Side-chain swaps in a nanobody against a Holdemanella ComEA family protein

The target was a ComEA family DNA-binding protein from Holdemanella, possibly just one domain of it. The site combined a short strand, a helix and the loops around them. Every structure and binding outcome here came from computational prediction, and none was measured.

Target sequence: MQVEIKGAIQNPGVYTLKRNSSISSLIQMSGGLLENSDTSRISFNYILQDKDVVVIPEKQEVKLISINSATLEELQTLPGIGPAIAQRIMEYRKSNTFQSLEQIQNVKGIGPAMFNKIKDKICL

Starting nanobody: QLQLVESGGGLVQAGGSMRLSCAASGSIRGYVMGWHRQAPGKQRELVAAITDENIAYDDSVKGRFTISRDNTKNTVYLQMNSLKVEDTAVYYCARKGDGWLGEYYWGQGTQVTVSS

This is the structural model for those sequences.
Amino acid sequence: MQVEIKGAIQNPGVYTLKRNSSISSLIQMSGGLLENSDTSRISFNYILQDKDVVVIPEKQEVKLISINSATLEELQTLPGIGPAIAQRIMEYRKSNTFQSLEQIQNVKGIGPAMFNKIKDKICL
Amino acid sequence: QLQLVESGGGLVQAGGSMRLSCAASGSIRGYVMGWHRQAPGKQRELVAAITDENIAYDDSVKGRFTISRDNTKNTVYLQMNSLKVEDTAVYYCARKGDGWLGEYYWGQGTQVTVSS
Repeated sequence: MQVEIKGAIQNPGVYTLKRNSSISSLIQMSGGLLENSDTSRISFNYILQDKDVVVIPEKQEVKLISINSATLEELQTLPGIGPAIAQRIMEYRKSNTFQSLEQIQNVKGIGPAMFNKIKDKICL
Repeated sequence: QLQLVESGGGLVQAGGSMRLSCAASGSIRGYVMGWHRQAPGKQRELVAAITDENIAYDDSVKGRFTISRDNTKNTVYLQMNSLKVEDTAVYYCARKGDGWLGEYYWGQGTQVTVSS
């Protein structure tokens, strides 16, 4: 049985394994994971089939938007935040520093519904 | 604390054979053991790996090299046949660490030189 492994793994390549070998056996035989691997969606006990290709993903760093320091362009990447609202955020923070995420609701056009959409995408 | 000691390297003519041995200071049962090699100016590369259940070879050595293990002697072997000049390298024995990450215990290496 031939299988391929690639991605965040020490020795990517094609491996010949016994029938009924698992992904965990392939990971170990190929030298182990890199530190930046993301195995959250890997089923280690999955029994490999001939010609399977296993891709070990890299971790993704989640980038939060700082409401105190983000640029006008960065603010506009938030859902529901267009140029007008982004400009108001910029104006508000000229005289005020946000002390909590909830305080973004002091900006005209940002109510509770909007806050719920963005709260997981922002930081101070 | 784990020590791996390679032996059996030396000078051999192309077409010849050589057997490398790797003695471990502790148990190898249940571990991934392997041979890697590093030619001058090149990165270290996997040559062969062995578990209790599976054996893998780099394509460049398949059919010519045979990895084996003796769990009672805590020893791993690499039988090298039909040697080529391009097989010239320092050969390292390795034991993969206990976890999922690519951490290894390495031997000191043994020089294999294949002359034409």

Residues are numbered sequentially along each chain, without an antibody numbering scheme. In the starting model, the binder's CDR2 lay against target Tyr15, Leu17, Lys18 and Met29, while CDR3 covered the helix around target Gln28 and the loop through Gly31 and Leu33. Each round applied its swaps to the best design so far.

1. The thing to know about E53Y+K96G is that it greatly weakened the predicted interaction. Binder Glu53 in CDR2 had only grazed target Lys18, whereas Lys96 in CDR3 had hydrogen-bonded to target Gln28 and packed against Gln28 and Gly31. Glycine removes that side chain and loosens the backbone, a plausible cause, although the tyrosine may have contributed. The variant could not be placed reliably on the target, and the starting design was kept.

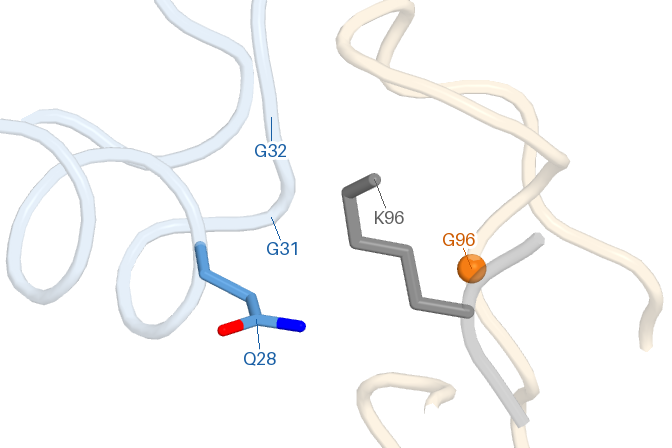
K96G beside target Gln28, Gly31 and Gly32, with the old side chain in gray, the new residue in orange and target residues in blue. The close-ups each come from a single predicted structure, whose polar contacts are dashed; a bond that most other predictions lack is treated as absent in the text.

2. When the binder underwent W100Q+L101H, its complex was predicted to form less readily. Trp100 in CDR3 had rested on target Ser24, Ile27, Gln28, Leu33 and Phe44, with a backbone hydrogen bond to Leu33, and binder Leu101 had also leaned on Leu33. No dependable pose emerged, but two more polar side chains probably suited this largely greasy patch poorly. Both swaps were dropped.

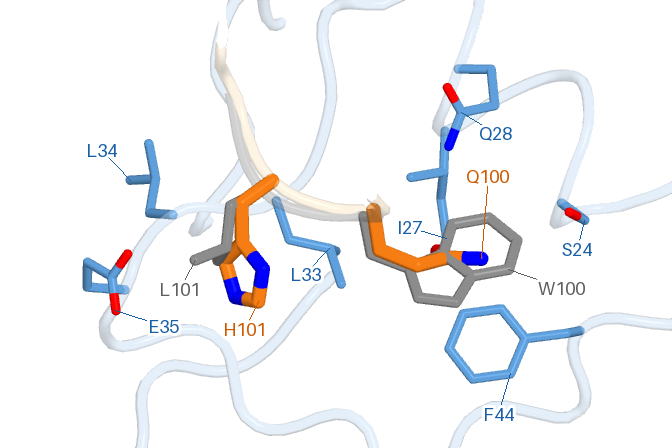
W100Q+L101H with target Ser24, Ile27, Gln28, Leu33 and Phe44.

3. Following E53T+Y104I, the modelled complex was far less stable. Tyr104 in CDR3 had lain against target Gly31 and hydrogen-bonded to its backbone. Isoleucine has neither the flat ring nor the hydroxyl for that job, which seemed a likelier cause than the change at the peripheral binder Glu53. The new contacts were uncertain, and the pair was discarded.

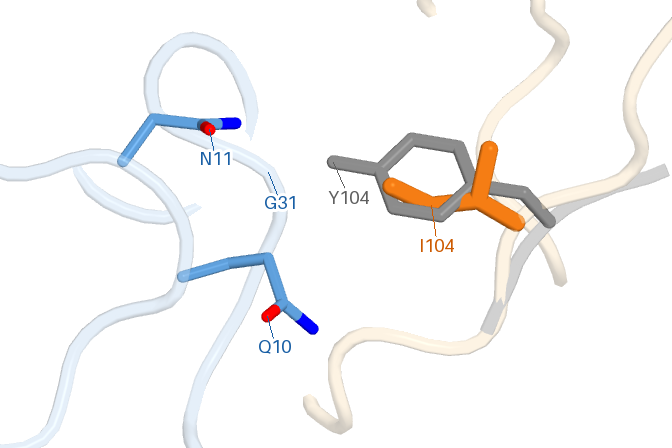
Y104I near target Gln10, Asn11 and Gly31.

4. According to the structural model, K96R decreased binding. This single CDR3 swap kept the positive charge, so charge alone did not account for the lysine's value. Arginine's broad, flat tip may have fitted less well between target Gln28 and Gly31, though there was no trustworthy pose to confirm it. Lysine stayed.

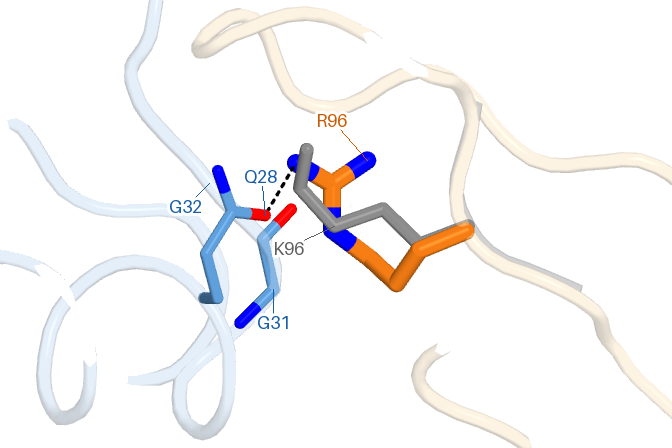
K96R alongside target Gln28, Gly31 and Gly32.

5. Versus the best design so far, the E53D+N54Y variant was predicted to be much the weaker binder. Asn54 in CDR2 had nestled against target Leu17 and Met29 while hydrogen-bonding to the backbone of Lys18. A bulky tyrosine would struggle to copy that short polar contact, whereas aspartate merely shortened the neighbouring acid. That reading remained an inference, since the variant's placement was unclear, and neither swap was retained.

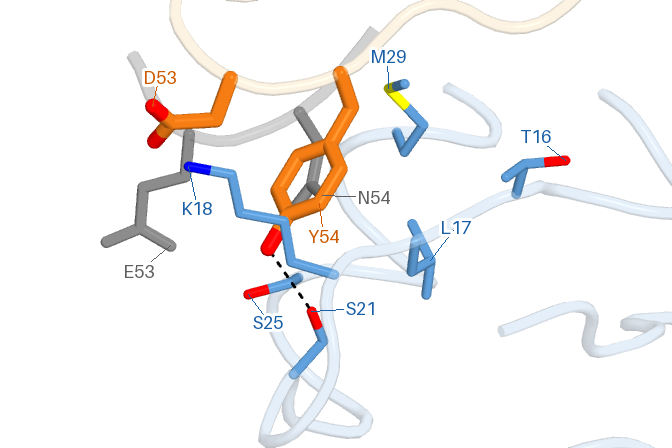
E53D+N54Y with target Thr16, Leu17, Lys18 and Met29.

6. The point about K96T+L101I is that it sharply weakened the computed interaction. Threonine was probably too short to replace the bond from binder Lys96 to target Gln28. Isoleucine kept binder position 101 hydrophobic but branched closer to the backbone, possibly disturbing its fit on target Leu33. The model offered no firm arrangement, and this CDR3 pair was set aside.

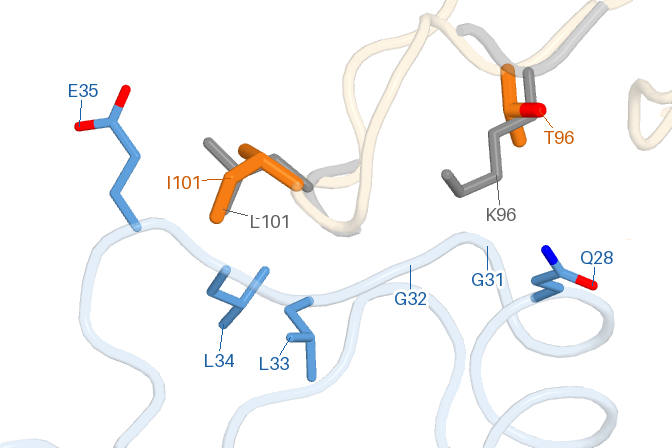
K96T+L101I near target Gln28, Gly31, Leu33 and Leu34.

7. Once the binder carried A49G+Y104R, its complex was expected to form less readily. Ala49 in CDR2 had only brushed target Met29, although glycine there could have made the binder itself less rigid. Arginine replaced the binder's Tyr104 ring on target Gly31 with a flexible, charged chain. Without a reliable pose either explanation remained open, and neither swap went forward.

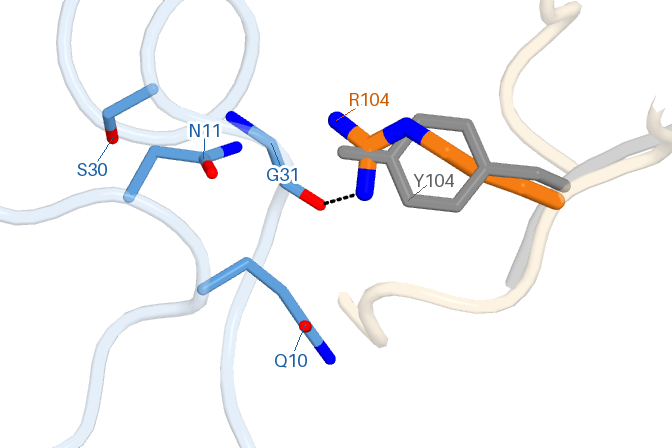
Y104R beside target Gln10, Asn11, Ser30 and Gly31.

8. Following A56V+K96H, the predicted complex was much less stable. Ala56 in CDR2 had sat against target Tyr15, where a branched valine might have been crowded. Histidine, shorter than lysine and mostly neutral, may have failed to reach target Gln28 from CDR3. The binding geometry was unresolved, and the starting design remained in place.

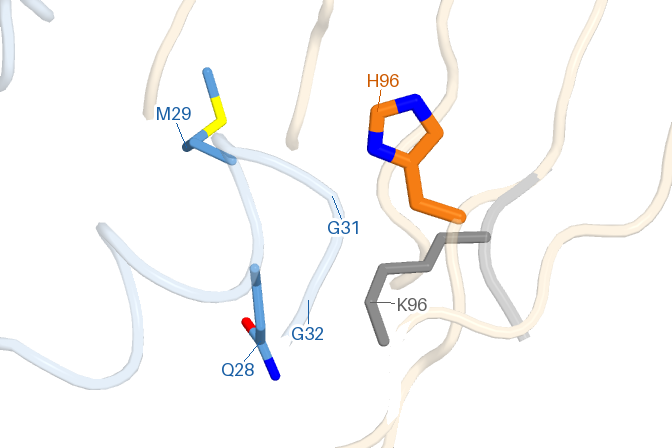
K96H with target Gln28, Met29, Gly31 and Gly32.

9. According to the model, K96A+Y104H reduced binding. Both original CDR3 residues had touched target Gly31. Alanine cannot supply lysine's hydrogen bond to target Gln28, and histidine keeps a ring but lacks tyrosine's reach. With no convincing pose, the contacts did not explain why this loss was milder than for the earlier pairs that replaced binder Lys96. The swaps were left out.

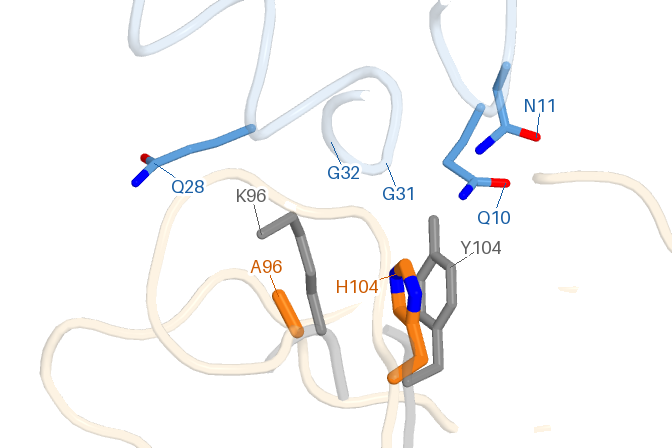
K96A+Y104H near target Gln10, Asn11, Gln28 and Gly31.

10. Against the best design so far, the T51S+G102R variant was predicted to be the stronger binder. Gly102 in CDR3 had offered only backbone hydrogen bonds, to target Gln10 and Leu33. Arginine still bonded to both, packed against Gln10, Leu33 and Leu34, and formed a salt bridge with target Glu35. In CDR2, Ser51 only skimmed target Met29, where threonine had packed.

Elsewhere, binder Val32 picked up target Met29 and the backbone of binder Gly99 bonded to target Gln28, while Lys96 lost its packing on Gln28 but kept the hydrogen bond. Arginine looked the likelier source of the gain, though neither swap was tested alone. Both were carried forward.

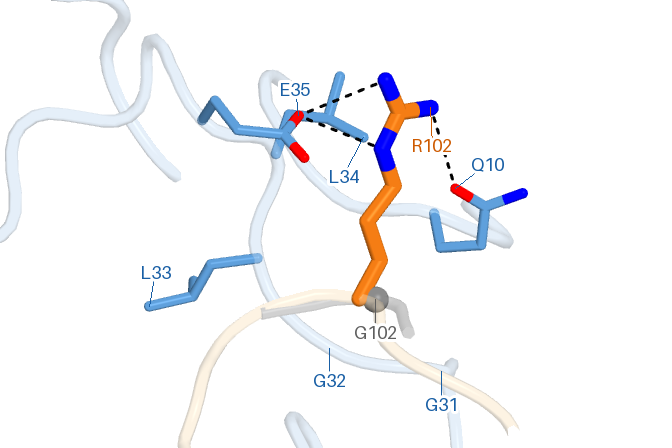
G102R with target Gln10, Leu33, Leu34 and Glu35.

11. What to know about S51M+K96T is that it severely weakened the modelled interaction. Threonine again removed the CDR3 lysine that met target Gln28 and Gly31. Methionine put a much longer chain into CDR2 beside target Met29, where there may have been too little room. No credible pose separated these effects, so the round 10 design stood.

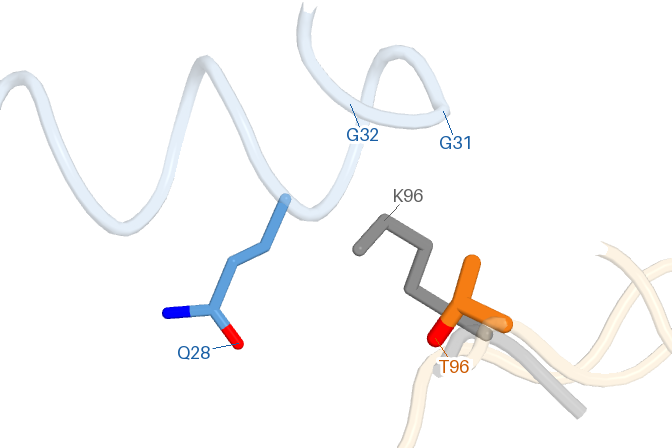
K96T beside target Gln28, Gly31 and Gly32.

12. When the binder took on W100L+R102L, its complex was predicted to form far less readily. Leucine at binder position 100 offered less surface than tryptophan to the patch around target Ser24 and Phe44. At 102, its side chain could neither hydrogen-bond to target Gln10 nor pair with Glu35. Hydrophobic character alone apparently did not suffice across these CDR3 positions. The placement was uncertain, and the pair was dropped.

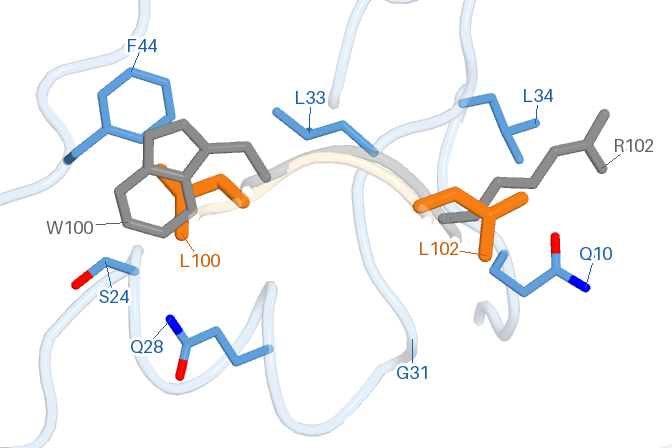
W100L+R102L with target Gln10, Ser24, Gln28, Leu33 and Phe44.

13. Following R102L alone, the computed complex was far less stable. Binder Trp100 was intact this time, so this one swap was enough for a large loss. Although leucine might have suited target Leu33 and Leu34, the model found no settled pose. Arginine's reach and its polar contacts with target Gln10 and Glu35 probably mattered, and it was retained.

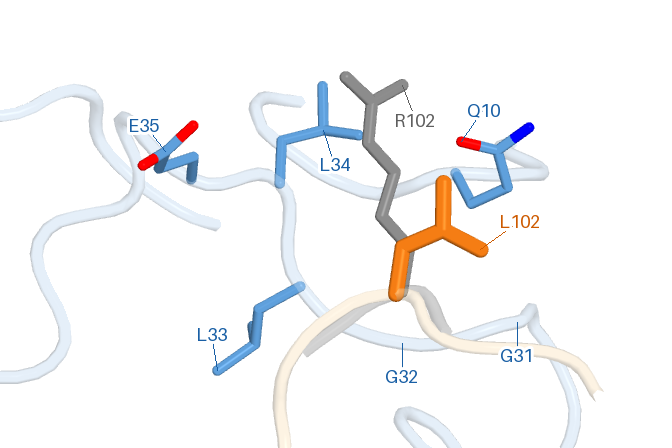
R102L near target Gln10, Leu33, Leu34 and Glu35.

14. According to the structural model, K96G+R102G greatly decreased binding. Neither glycine held a consistent contact with the target, and the backbone bond from binder Gly99 to target Gln28 disappeared too. Glycine at 102 had made backbone bonds in the starting design, so removing both long side chains may have left CDR3 too mobile to stay seated. The round 10 design was kept.

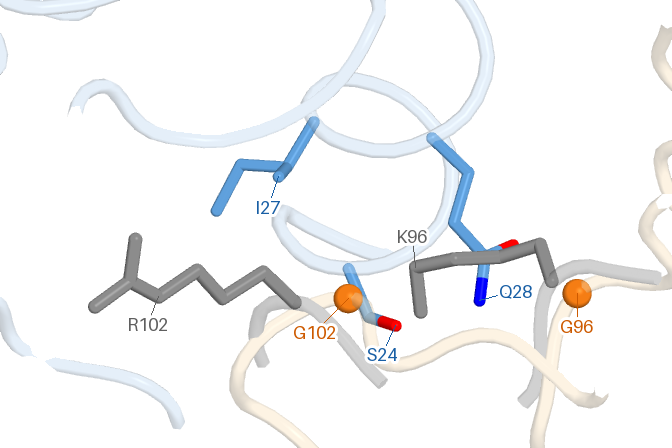
K96G+R102G, with the old binder laid onto the new pose, near target Ser24, Ile27 and Gln28.

15. Versus the best design so far, the D98S variant was predicted to bind about equally well. Asp98 in CDR3 had made only glancing contact with target Gln28, and serine did the same. The negative charge therefore seemed to contribute little at this edge of the interface. With no clear gain, aspartate stayed.

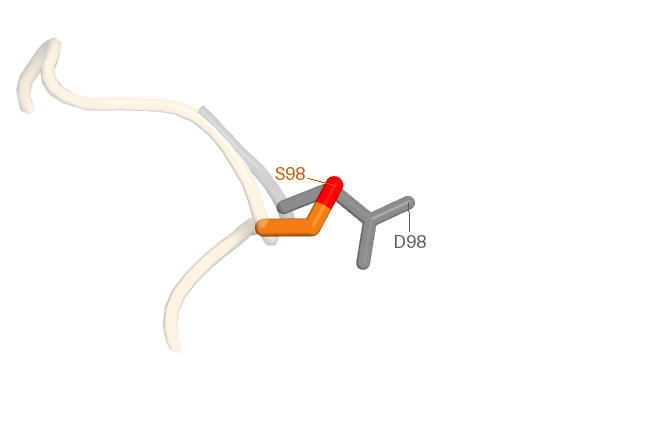
D98S, with no target residue close enough to be drawn.

16. The thing to know about L101F is that it strengthened the predicted interaction. Leucine at this CDR3 position had packed only on target Leu33, while phenylalanine kept that contact and extended to Leu34, Glu35 and Thr39. The broader ring presumably covered more of the loop, including the carbon portions of its polar residues. Because the swap came alone, the gain belonged to it, and it was carried forward.

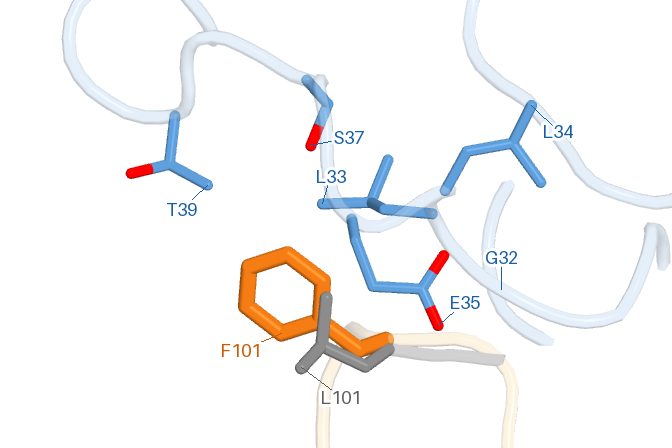
L101F with target Leu33, Leu34, Glu35, Ser37 and Thr39.

17. When the binder underwent W100M+E103S, its complex was expected to form more readily. Met100 in CDR3 kept tryptophan's contacts with target Ser24, Gln28 and Phe44 and the backbone bond to Leu33. It gave up packing on Leu33 but reached Ile27, as tryptophan had in the starting design. Binder Ser103, like the glutamate before it, hardly met target Gly31, while binder Arg102 gained contact with target Gly32.

Flexible methionine may have fitted the helix more easily, or removing an acid may have helped near the loop bearing target Glu35. The two effects were not separated, and both swaps were kept.

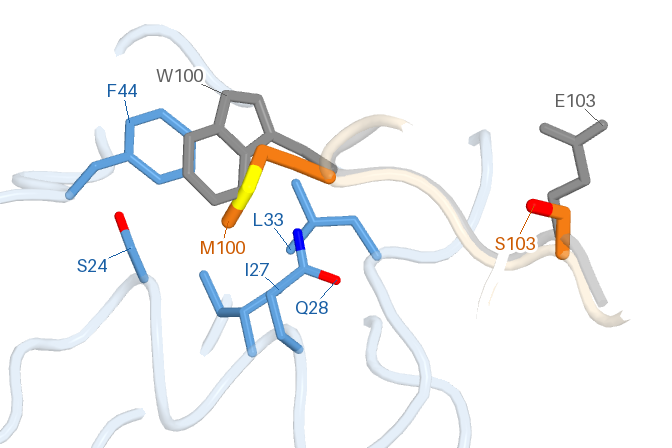
W100M+E103S near target Ser24, Ile27, Gln28, Leu33 and Phe44.

The best design overall was the round 17 variant, which carried T51S+W100M+L101F+G102R+E103S. It was predicted to bind far better than the start, with moderate confidence in the modelled interface.

Final nanobody: QLQLVESGGGLVQAGGSMRLSCAASGSIRGYVMGWHRQAPGKQRELVAAISDENIAYDDSVKGRFTISRDNTKNTVYLQMNSLKVEDTAVYYCARKGDGMFRSYYWGQGTQVTVSS

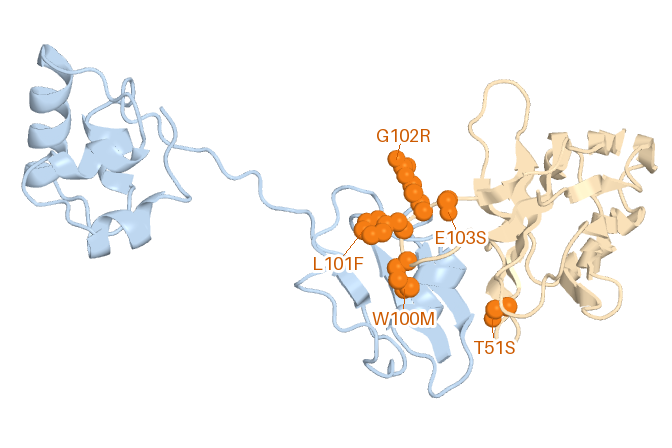
The whole final complex, with the target in pale blue, the binder in pale orange and side chains that differ from the start as orange spheres.

For this target, the predictions favored an interface carried mainly by CDR3. They preferred a sizeable hydrophobic side chain at binder position 100, methionine or tryptophan, over the target's helix and Phe44, followed by phenylalanine at 101 across the Leu33 loop and arginine at 102 reaching target Gln10 and Glu35. The backbones of binder residues 100 and 102 both bonded to target Leu33. Lysine was favored at binder position 96, bonding to target Gln28, and tyrosine at 104, which in the final model lay on target Gly31 and bonded to Asn11. Every variant replacing either fared worse, although Tyr104 was never changed alone.

In CDR2, the favored designs kept compact residues, with Ser51 near target Met29, Asn54 at the target's Lys18 backbone and Ala56 on target Tyr15, though that evidence came entirely from paired swaps. Binder position 98 tolerated serine. The predictions argued most directly against leucine at 102 and against replacing Lys96, even with arginine, and more tentatively against polar residues at 100 and 101 together or extra bulk in CDR2.